The surface that the nanobody covers on its target, a transcriptional regulator from Planctomycetota, is made up of several β-strands, part of a helix and the neighbouring loops. It mixes charged side chains with aromatic and aliphatic ones, and it includes a stretch of backbone available for hydrogen bonding.

The target sequence is: MLPVVELVRTLRLQAMIRGYRFVTKIWVSVGRETGMPVDQYRHALSMELSGELFENCQIDCVEDDGAEIKLDRMEGILVLPKCSS

The starting nanobody, a VHH of 125 residues, is: QVQLVETGGGLVQAGGSLRLSCAASGRLSSDTPRAWFRQAPGTEREFVALITSSGLTVYADSVKGRFVISRDNDKNMAYLQMNSLKSEDTAIYYCGAPSDNVFAVSDNPDDYAYWGQGTQVTVSS

Predicted starting complex, target first:
């Protein structure tokens, strides 16, 4: 699935640029005119979101009236202090 | 535009409790992460706690076990329950949120685009 692979590549690049340790949630809109069932796309995306970066990533995948698949938002956690006091 | 308003500050004796609220208005989505920072005079803003869009929480070591962050997405609210308060908790408490297009949550105040005006918490001995 080329659209899924391209989206995941974009997410990995954005996470690297922003310094995310974990991506915790993404919001994706799947246009009805694409012919892609939203649940099918969500499943394919979840299979491609592998590794520690996406281990606890929630996927909010919704249908809209458009003709494209869009990454609407992403959330990440940057490196935080360890509990070492 | 986006407005954050902190409420619930006040004077409290050591060992007491306070609950801070952070109301968001304008174009901030209810999913937006929130963080609490605090600042005493002559110091930099110090991270207190954060809550992500998915409800994950992170606390500074100094407040772990005493403070609880939570959110109510239907009301676009975030809360900070502060228990077992100490004099060193005295500060102005600020609620922060990232910009609409970037939900980067961290212990660094520079990663937050929107701030409230703050609410004073004073803990007396």
């Amino acid at each position: 699935m080329l659209p899924v692979v391209e989206l995941v590549r974009t997410l990995r690049l954005q996470a690297m640029i922003r310094g995310y340790r974990f991506v915790t949630k993404i919001w994706v809109s799947v246009g009805r005119e694409t012919g892609m069932p939203v649940d099918q796309y969500r499943h394919a995306l979840s299979m491609e979101l592998s590794g520690e970066l996406f281990e606890n990533c929630q996927i909010d995948c919704v249908e809209d009236d458009g003709a494209e698949i869009k990454l609407d938002r992403m959330e990440g956690i940057l490196v935080l202090p360890k509990c070492s006091s | 535009q986006v407005q954050l308003v902190e409420t619930g500050g006040g004077l409290v004796q050591a060992g007491g409790s306070l609950r801070l609220s952070c109301a968001a208005s304008g174009r901030l989505s209810s999913d937006t992460p929130r963080a609490w920072f605090r600042q005493a005079p002559g110091t930099e803003r110090e991270f207190v706690a954060l809550i992500t869009s998915s409800g994950l929480t992170v606390y500074a070591d100094s407040v772990k076990g005493r403070f609880v962050i939570s959110r109510d997405n239907d009301k676009n609210m975030a809360y900070l329950q502060m228990n077992s308060l100490k004099s060193e908790d005295t500060a102005i408490y600020y609620c922060g949120a990232p910009s609409d297009n970037v939900f980067a949550v961290s212990d660094n105040p520079d990663d937050y685009a929107y701030w409230g005006q703050g609410t004073q918490v004073t803990v007396s001995s």

Residues are numbered sequentially along each chain, not by an antibody scheme. All structures and binding changes described here are computed predictions, not experimental observations.

In the starting model, the binder's CDR3 runs alongside the target, forming backbone hydrogen bonds with target M74, G76 and L78. CDR2 meets target W27, Q58, E75 and I77, while D31 in CDR1 forms a salt bridge with target K25 and a hydrogen bond with W27. Each step makes one swap in the best design so far, called the parent sequence.

## Step 1: V102Y

The first swap replaces a CDR3 valine that rests against R18 in the target's helix. V102Y is predicted to strengthen binding, and the variant becomes the parent sequence. The tyrosine keeps R18 and also reaches target Q14 and M74, while binder V58 gains a contact with target P81. A flat ring probably covers these long side chains better than valine can, spanning helix and strand.

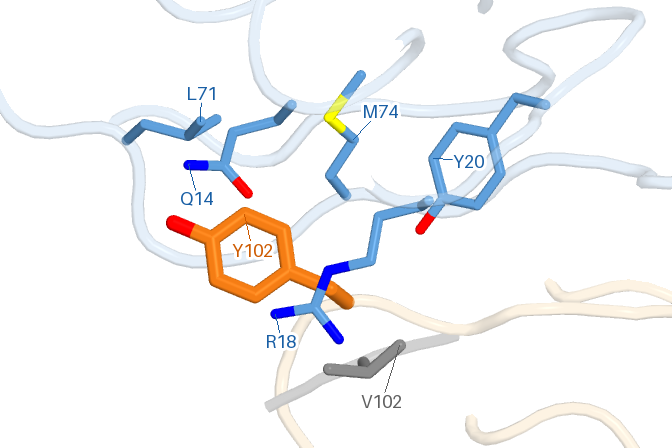
V102Y is shown with target Q14, R18 and M74, with the old side chain in gray, the new one in orange and target residues in blue. In every panel, a dashed line is a polar contact in that particular model; the text goes by what most predictions agree on, which may be fewer bonds.

## Step 2: S106Y

Further along CDR3, S106 lies against target L78. Computationally, the binder carrying S106Y binds very unfavourably compared with the parent sequence, and the swap is dropped. The variant has no reliable modelled position on the target, so its contacts cannot be read. A large ring may simply not fit where the loop runs close to the target.

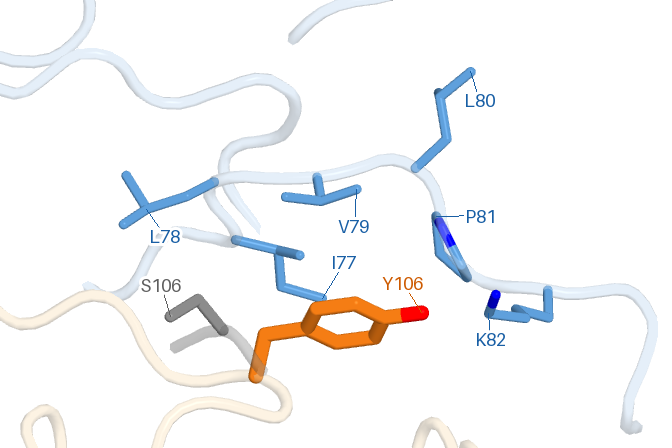
S106Y is shown with target I77, L78 and L80.

## Step 3: Y102F

This swap removes the hydroxyl from Y102, which touches target Q14, R18 and M74. The predicted result for binding is parity with the parent sequence, which keeps its tyrosine. Phenylalanine meets the same residues, suggesting that the ring does the work and the hydroxyl adds little.

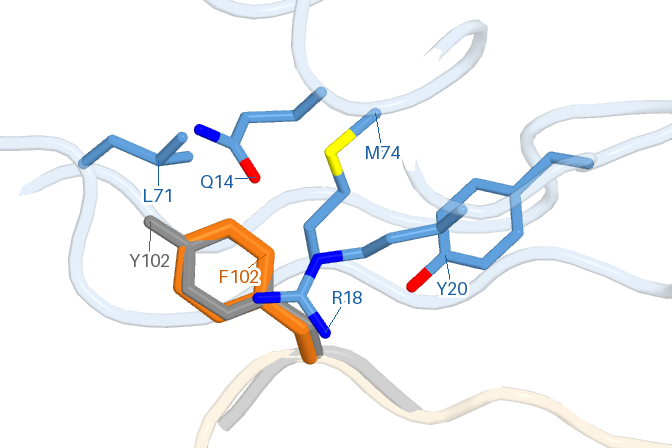
Y102F is shown with target Q14, R18 and M74.

## Step 4: V105Y

In the parent sequence, V105 of CDR3 touches target E75 and pairs its backbone with target G76 and L78. The binder is changed by V105Y, and what follows in the prediction is severe impairment of binding, so valine stays. No dependable complex emerges. Valine favours an extended backbone, and the much longer tyrosine may prevent the chains from coming close enough to pair.

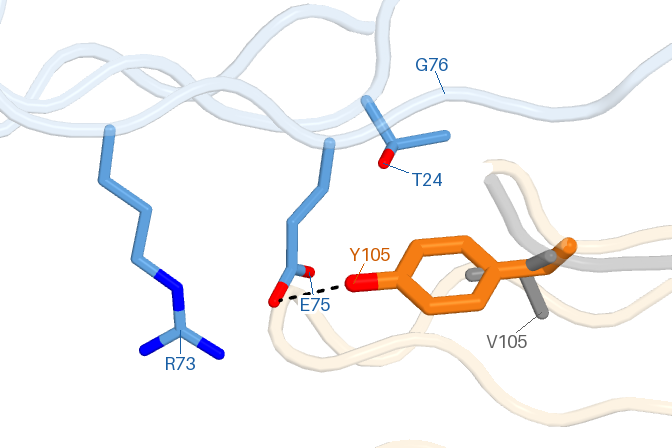
V105Y is shown with target T24, E75 and G76.

## Step 5: Y102K

Consider Y102K, which exchanges the ring lying against target Q14, R18 and M74 for a flexible, charged chain. It is expected to worsen binding and is not retained. The placement of this variant is uncertain, but lysine would plausibly both forfeit the flat contact surface and bring a positive charge near target R18.

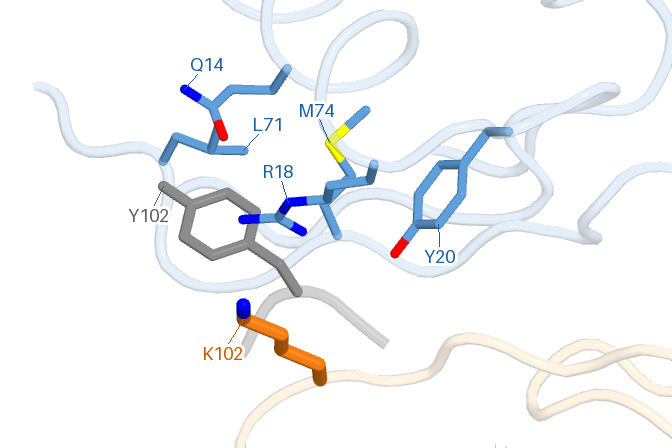
Y102K is shown with target Q14, R18 and M74.

## Step 6: S106V

Here the serine beside target L78 gives way to a small hydrophobic residue. The binder bearing S106V is predicted to engage the target far less tightly than the parent sequence does, and serine is kept. Again the complex cannot be modelled with confidence. Since both valine and tyrosine fare badly, the position may need a very small, unbranched side chain, even though its neighbour on the target is a leucine.

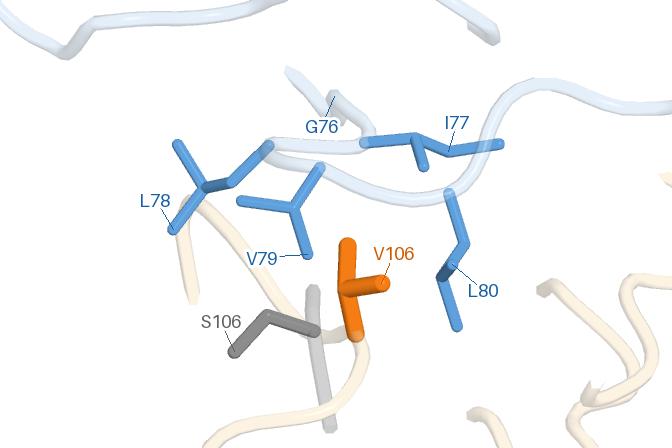
S106V is shown with target I77, L78 and V79.

## Step 7: S53K

In CDR2, S53 sits against target W27 and hydrogen-bonds to target E75 through both backbone and side chain. S53K is predicted to weaken binding greatly and is discarded. No trustworthy arrangement is found for the variant. Although lysine could in principle pair with E75, it probably sacrifices a short, well-placed hydrogen bond and crowds a site that already lies near target K25.

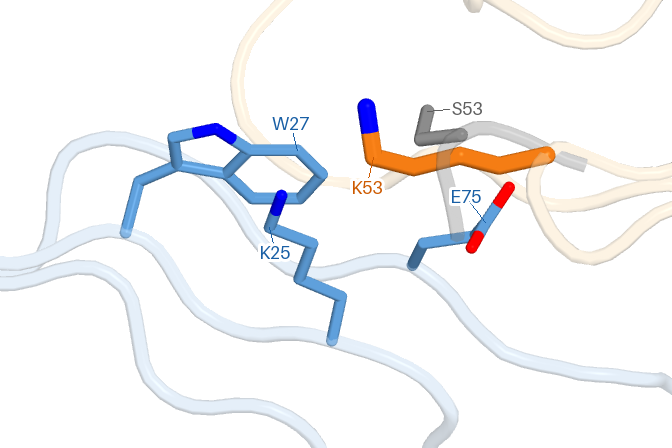
S53K is shown with target K25, W27 and E75.

## Step 8: S54T

The next CDR2 residue, S54, contacts target Q58. Computationally, the binder carrying S54T compares favourably with the parent sequence, and the swap is carried forward. Threonine retains Q58 and also touches target K25. Its extra methyl group may add a little packing in this background while leaving the side chain small and polar.

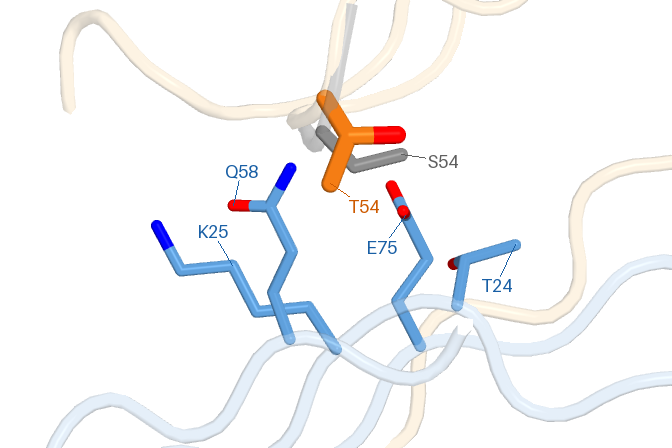
S54T is shown with target K25 and Q58.

## Step 9: D107W

At the end of the contacting stretch of CDR3, D107 now lies against target P81. For the D107W variant, the computed result is a loss of binding relative to the parent sequence, so aspartate remains. Tryptophan touches target L78 and V79 instead of P81. These hydrophobic contacts look reasonable and do not explain the loss, although the bulky ring might disturb the loop.

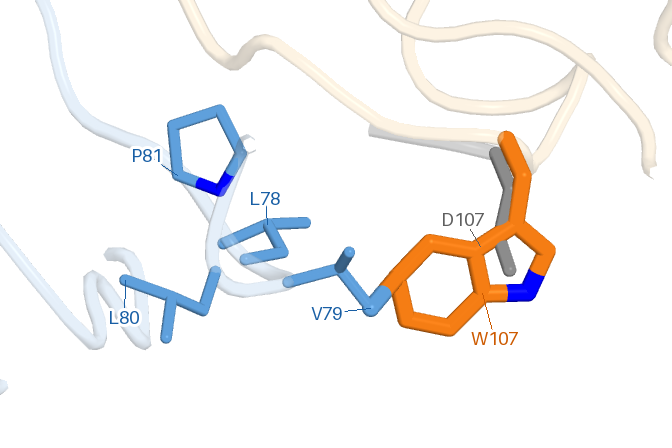
D107W is shown with target L78, V79 and P81.

## Step 10: N101H

N101 in CDR3 rests against target R73 and shares a backbone hydrogen bond with target M74. The binder is changed by N101H, and the predicted consequence is impaired binding, which leaves the parent sequence unchanged. Histidine preserves the M74 bond and adds one to the backbone of target D72, but loses the R73 contact. The new bond apparently does not compensate for a poorer fit of the loop.

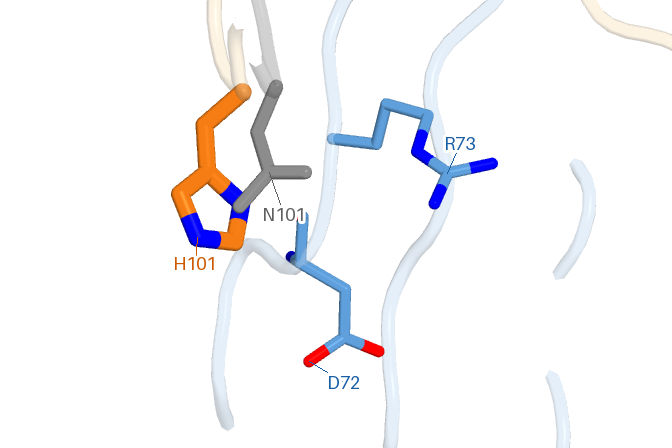
N101H is shown with target D72 and R73.

## Step 11: N101P

Consider next N101P, which replaces the same asparagine, with its contacts to target R73 and M74. It improves predicted binding and enters the parent sequence. The M74 bond survives, as it can when the residue contributes its carbonyl. Binder D100 gains a salt bridge with target R73, while binder S29 loses its hydrogen bond to R73 and binder A104 loses contact with target L78. Proline makes no new contact itself, so it may act by holding CDR3 in a shape suited to backbone pairing.

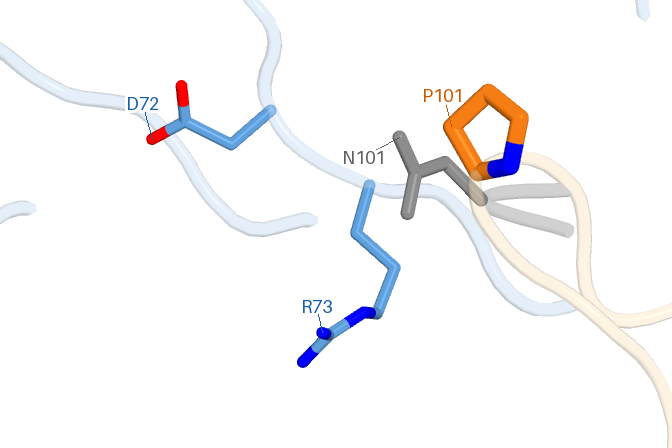
N101P is shown with target D72 and R73.

## Step 12: T54S

This swap returns T54, which touches target K25 and Q58, to serine. The binder bearing T54S is expected to engage the target about as tightly as the parent sequence does, and threonine stays. Serine loses K25 but keeps Q58 and adds a backbone hydrogen bond to it. Binder D31, T52 and V58 also pick up contacts with target W27, E75 and P81, respectively. The advantage of threonine in step 8 therefore seems to depend on the surrounding sequence.

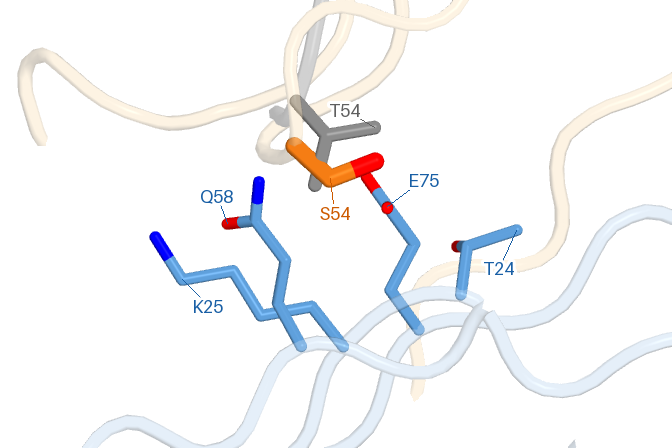
T54S is shown with target K25 and Q58.

## Step 13: Y102L

Leucine offers a hydrophobic but non-aromatic replacement for the ring against target Q14, R18 and M74. Y102L is predicted to weaken binding sharply and is set aside. The leucine touches all of these residues and even gains backbone hydrogen bonds to target R18 and Y20, so the contacts do not account for the result. Together with the starting valine, it suggests that a flat aromatic face matters more than hydrophobicity alone.

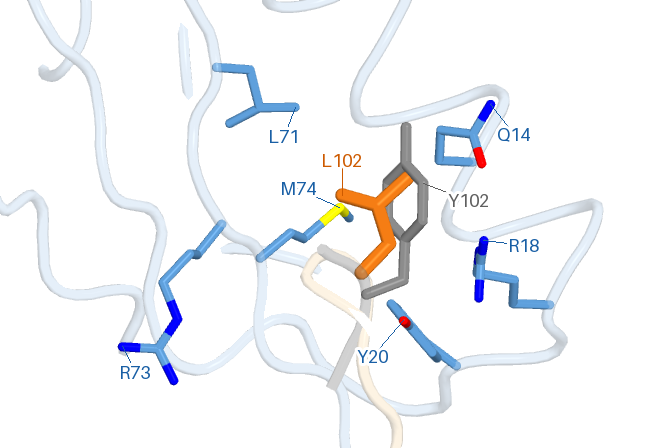
Y102L is shown with target Q14, R18, Y20 and M74.

## Step 14: F103Y

F103 in CDR3 lies against target W27, R73 and E75, and its backbone hydrogen-bonds to target Y20, M74 and G76. Computationally, the binder carrying F103Y binds more favourably than the parent sequence and takes its place. Tyrosine preserves all these contacts and adds a hydrogen bond to R73. Binder S29 regains its bond to R73, binder D31 settles against W27, and binder D100 trades its salt bridge with R73 for simple contact. The hydroxyl probably suits the charged rim of this site while the ring stays packed.

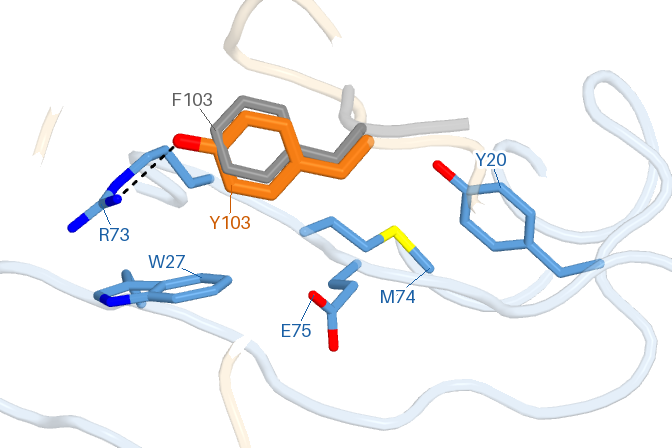
F103Y is shown with target W27, R73 and E75.

## Step 15: Y102W

This swap enlarges the ring that spans target Q14, R18 and M74. For Y102W, the modelled result is a loss of binding relative to the parent sequence, and tyrosine is retained. Tryptophan additionally reaches target L71, and binder D100 recovers its salt bridge with target R73. However, binder S29 and D31 lose their polar links to R73, and D31 no longer lies against target W27. The larger ring may shift the binder at the expense of CDR1.

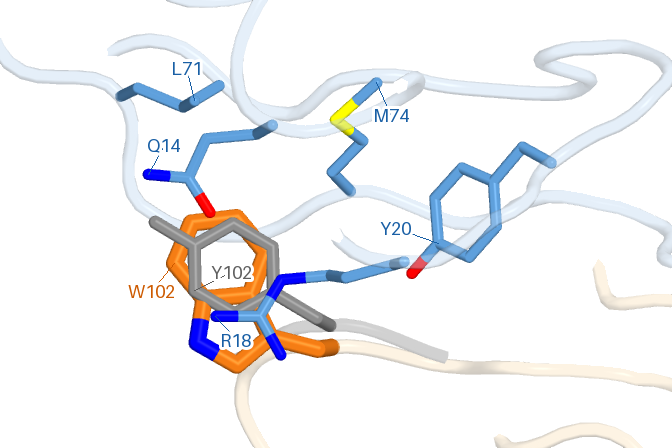
Y102W is shown with target Q14, R18, L71 and M74.

## Step 16: T52Y

T52 in CDR2 only grazes target E75 and I77. The binder is changed by T52Y, and the prediction is a large impairment of binding, so the swap is not kept. The variant cannot be placed reliably. Light contact need not mean spare room, and the ring may collide with the target strand or displace CDR2.

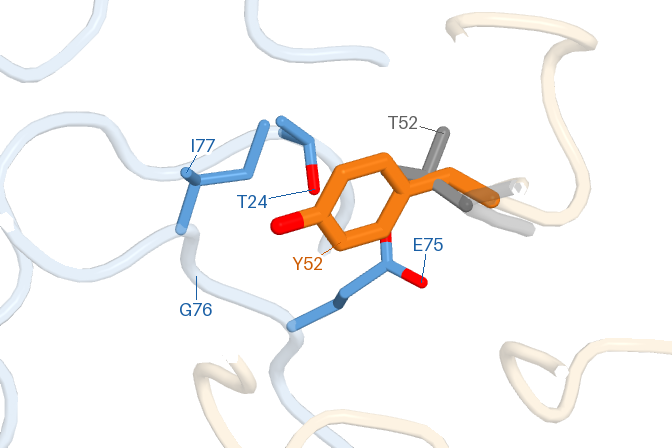
T52Y is shown laid onto the parent's pose, with target E75, G76 and I77.

## Step 17: T54H

Consider T54H, which puts a ring in place of the threonine touching target K25 and Q58. It is expected to worsen binding, and the parent sequence stands. Histidine keeps Q58 but exchanges K25 for target T24, while binder P33 comes against target E75. Serine also lacks the K25 contact and is tolerated, so the size or shape of histidine is the likelier cause.

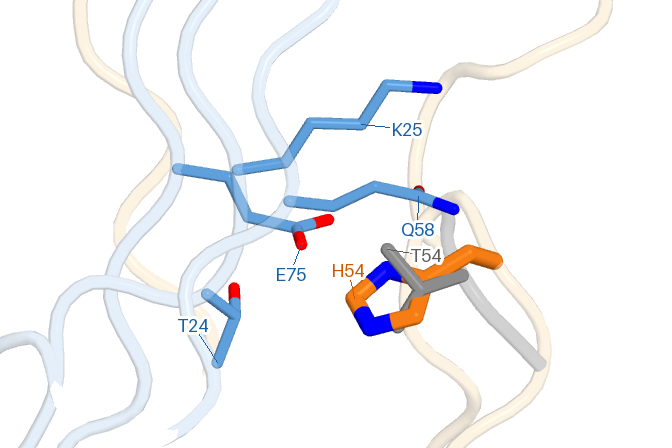
T54H is shown with target T24, K25 and Q58.

## Step 18: Y103A

This swap removes the ring that lies against target W27, R73 and E75 and hydrogen-bonds to R73. The binder bearing Y103A is predicted to engage the target much less tightly than the parent sequence does, so tyrosine remains. Alanine keeps the E75 contact and the backbone bonds to target Y20, M74 and G76, but no longer reaches W27 or R73. Binder D31 also loses its hold on W27, although binder P33 gains E75. Backbone pairing alone appears insufficient, and the ring may also help to position CDR1.

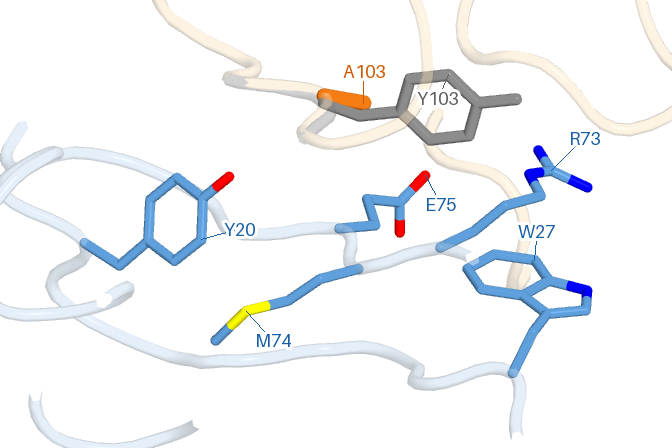
Y103A is shown with target W27, R73 and E75.

## The resulting design and its interface

The best design is the one reached in step 14, which carries S54T, N101P, V102Y and F103Y. It is predicted to bind far better than the starting nanobody, and its interface is modelled with confidence.

Its sequence is: QVQLVETGGGLVQAGGSLRLSCAASGRLSSDTPRAWFRQAPGTEREFVALITSTGLTVYADSVKGRFVISRDNDKNMAYLQMNSLKSEDTAIYYCGAPSDPYYAVSDNPDDYAYWGQGTQVTVSS

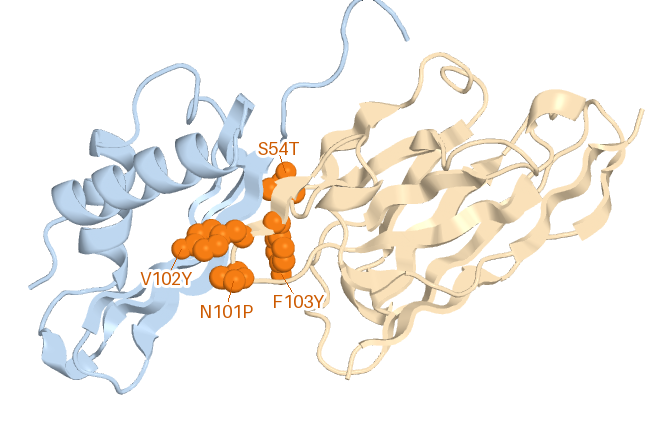
The whole final complex is shown with the target in pale blue, the binder in pale orange and the side chains that differ from the start as orange spheres.

The predictions favour a binder whose CDR3 pairs its backbone with target M74, G76 and L78, through positions 101, 103 and 105, and presents adjacent aromatic rings. Binder position 102 is best served by tyrosine or phenylalanine across target Q14, R18 and M74, with aliphatic residues, lysine and tryptophan all faring less well. Position 103 favours tyrosine, which lies against target W27 and E75 and hydrogen-bonds to R73. Proline is preferred at 101, probably for its effect on loop shape, and S29 and D31 in CDR1 add polar support at target R73 and W27.

Around this core, the predictions favour compact side chains on the binder: threonine at 52, serine at 53 for its bonds to target E75, threonine or serine at 54, valine at 105 and serine at 106. They argue against large rings at 52, 54 and 105 to 107, against even valine at 106, and against lysine at 53 or 102.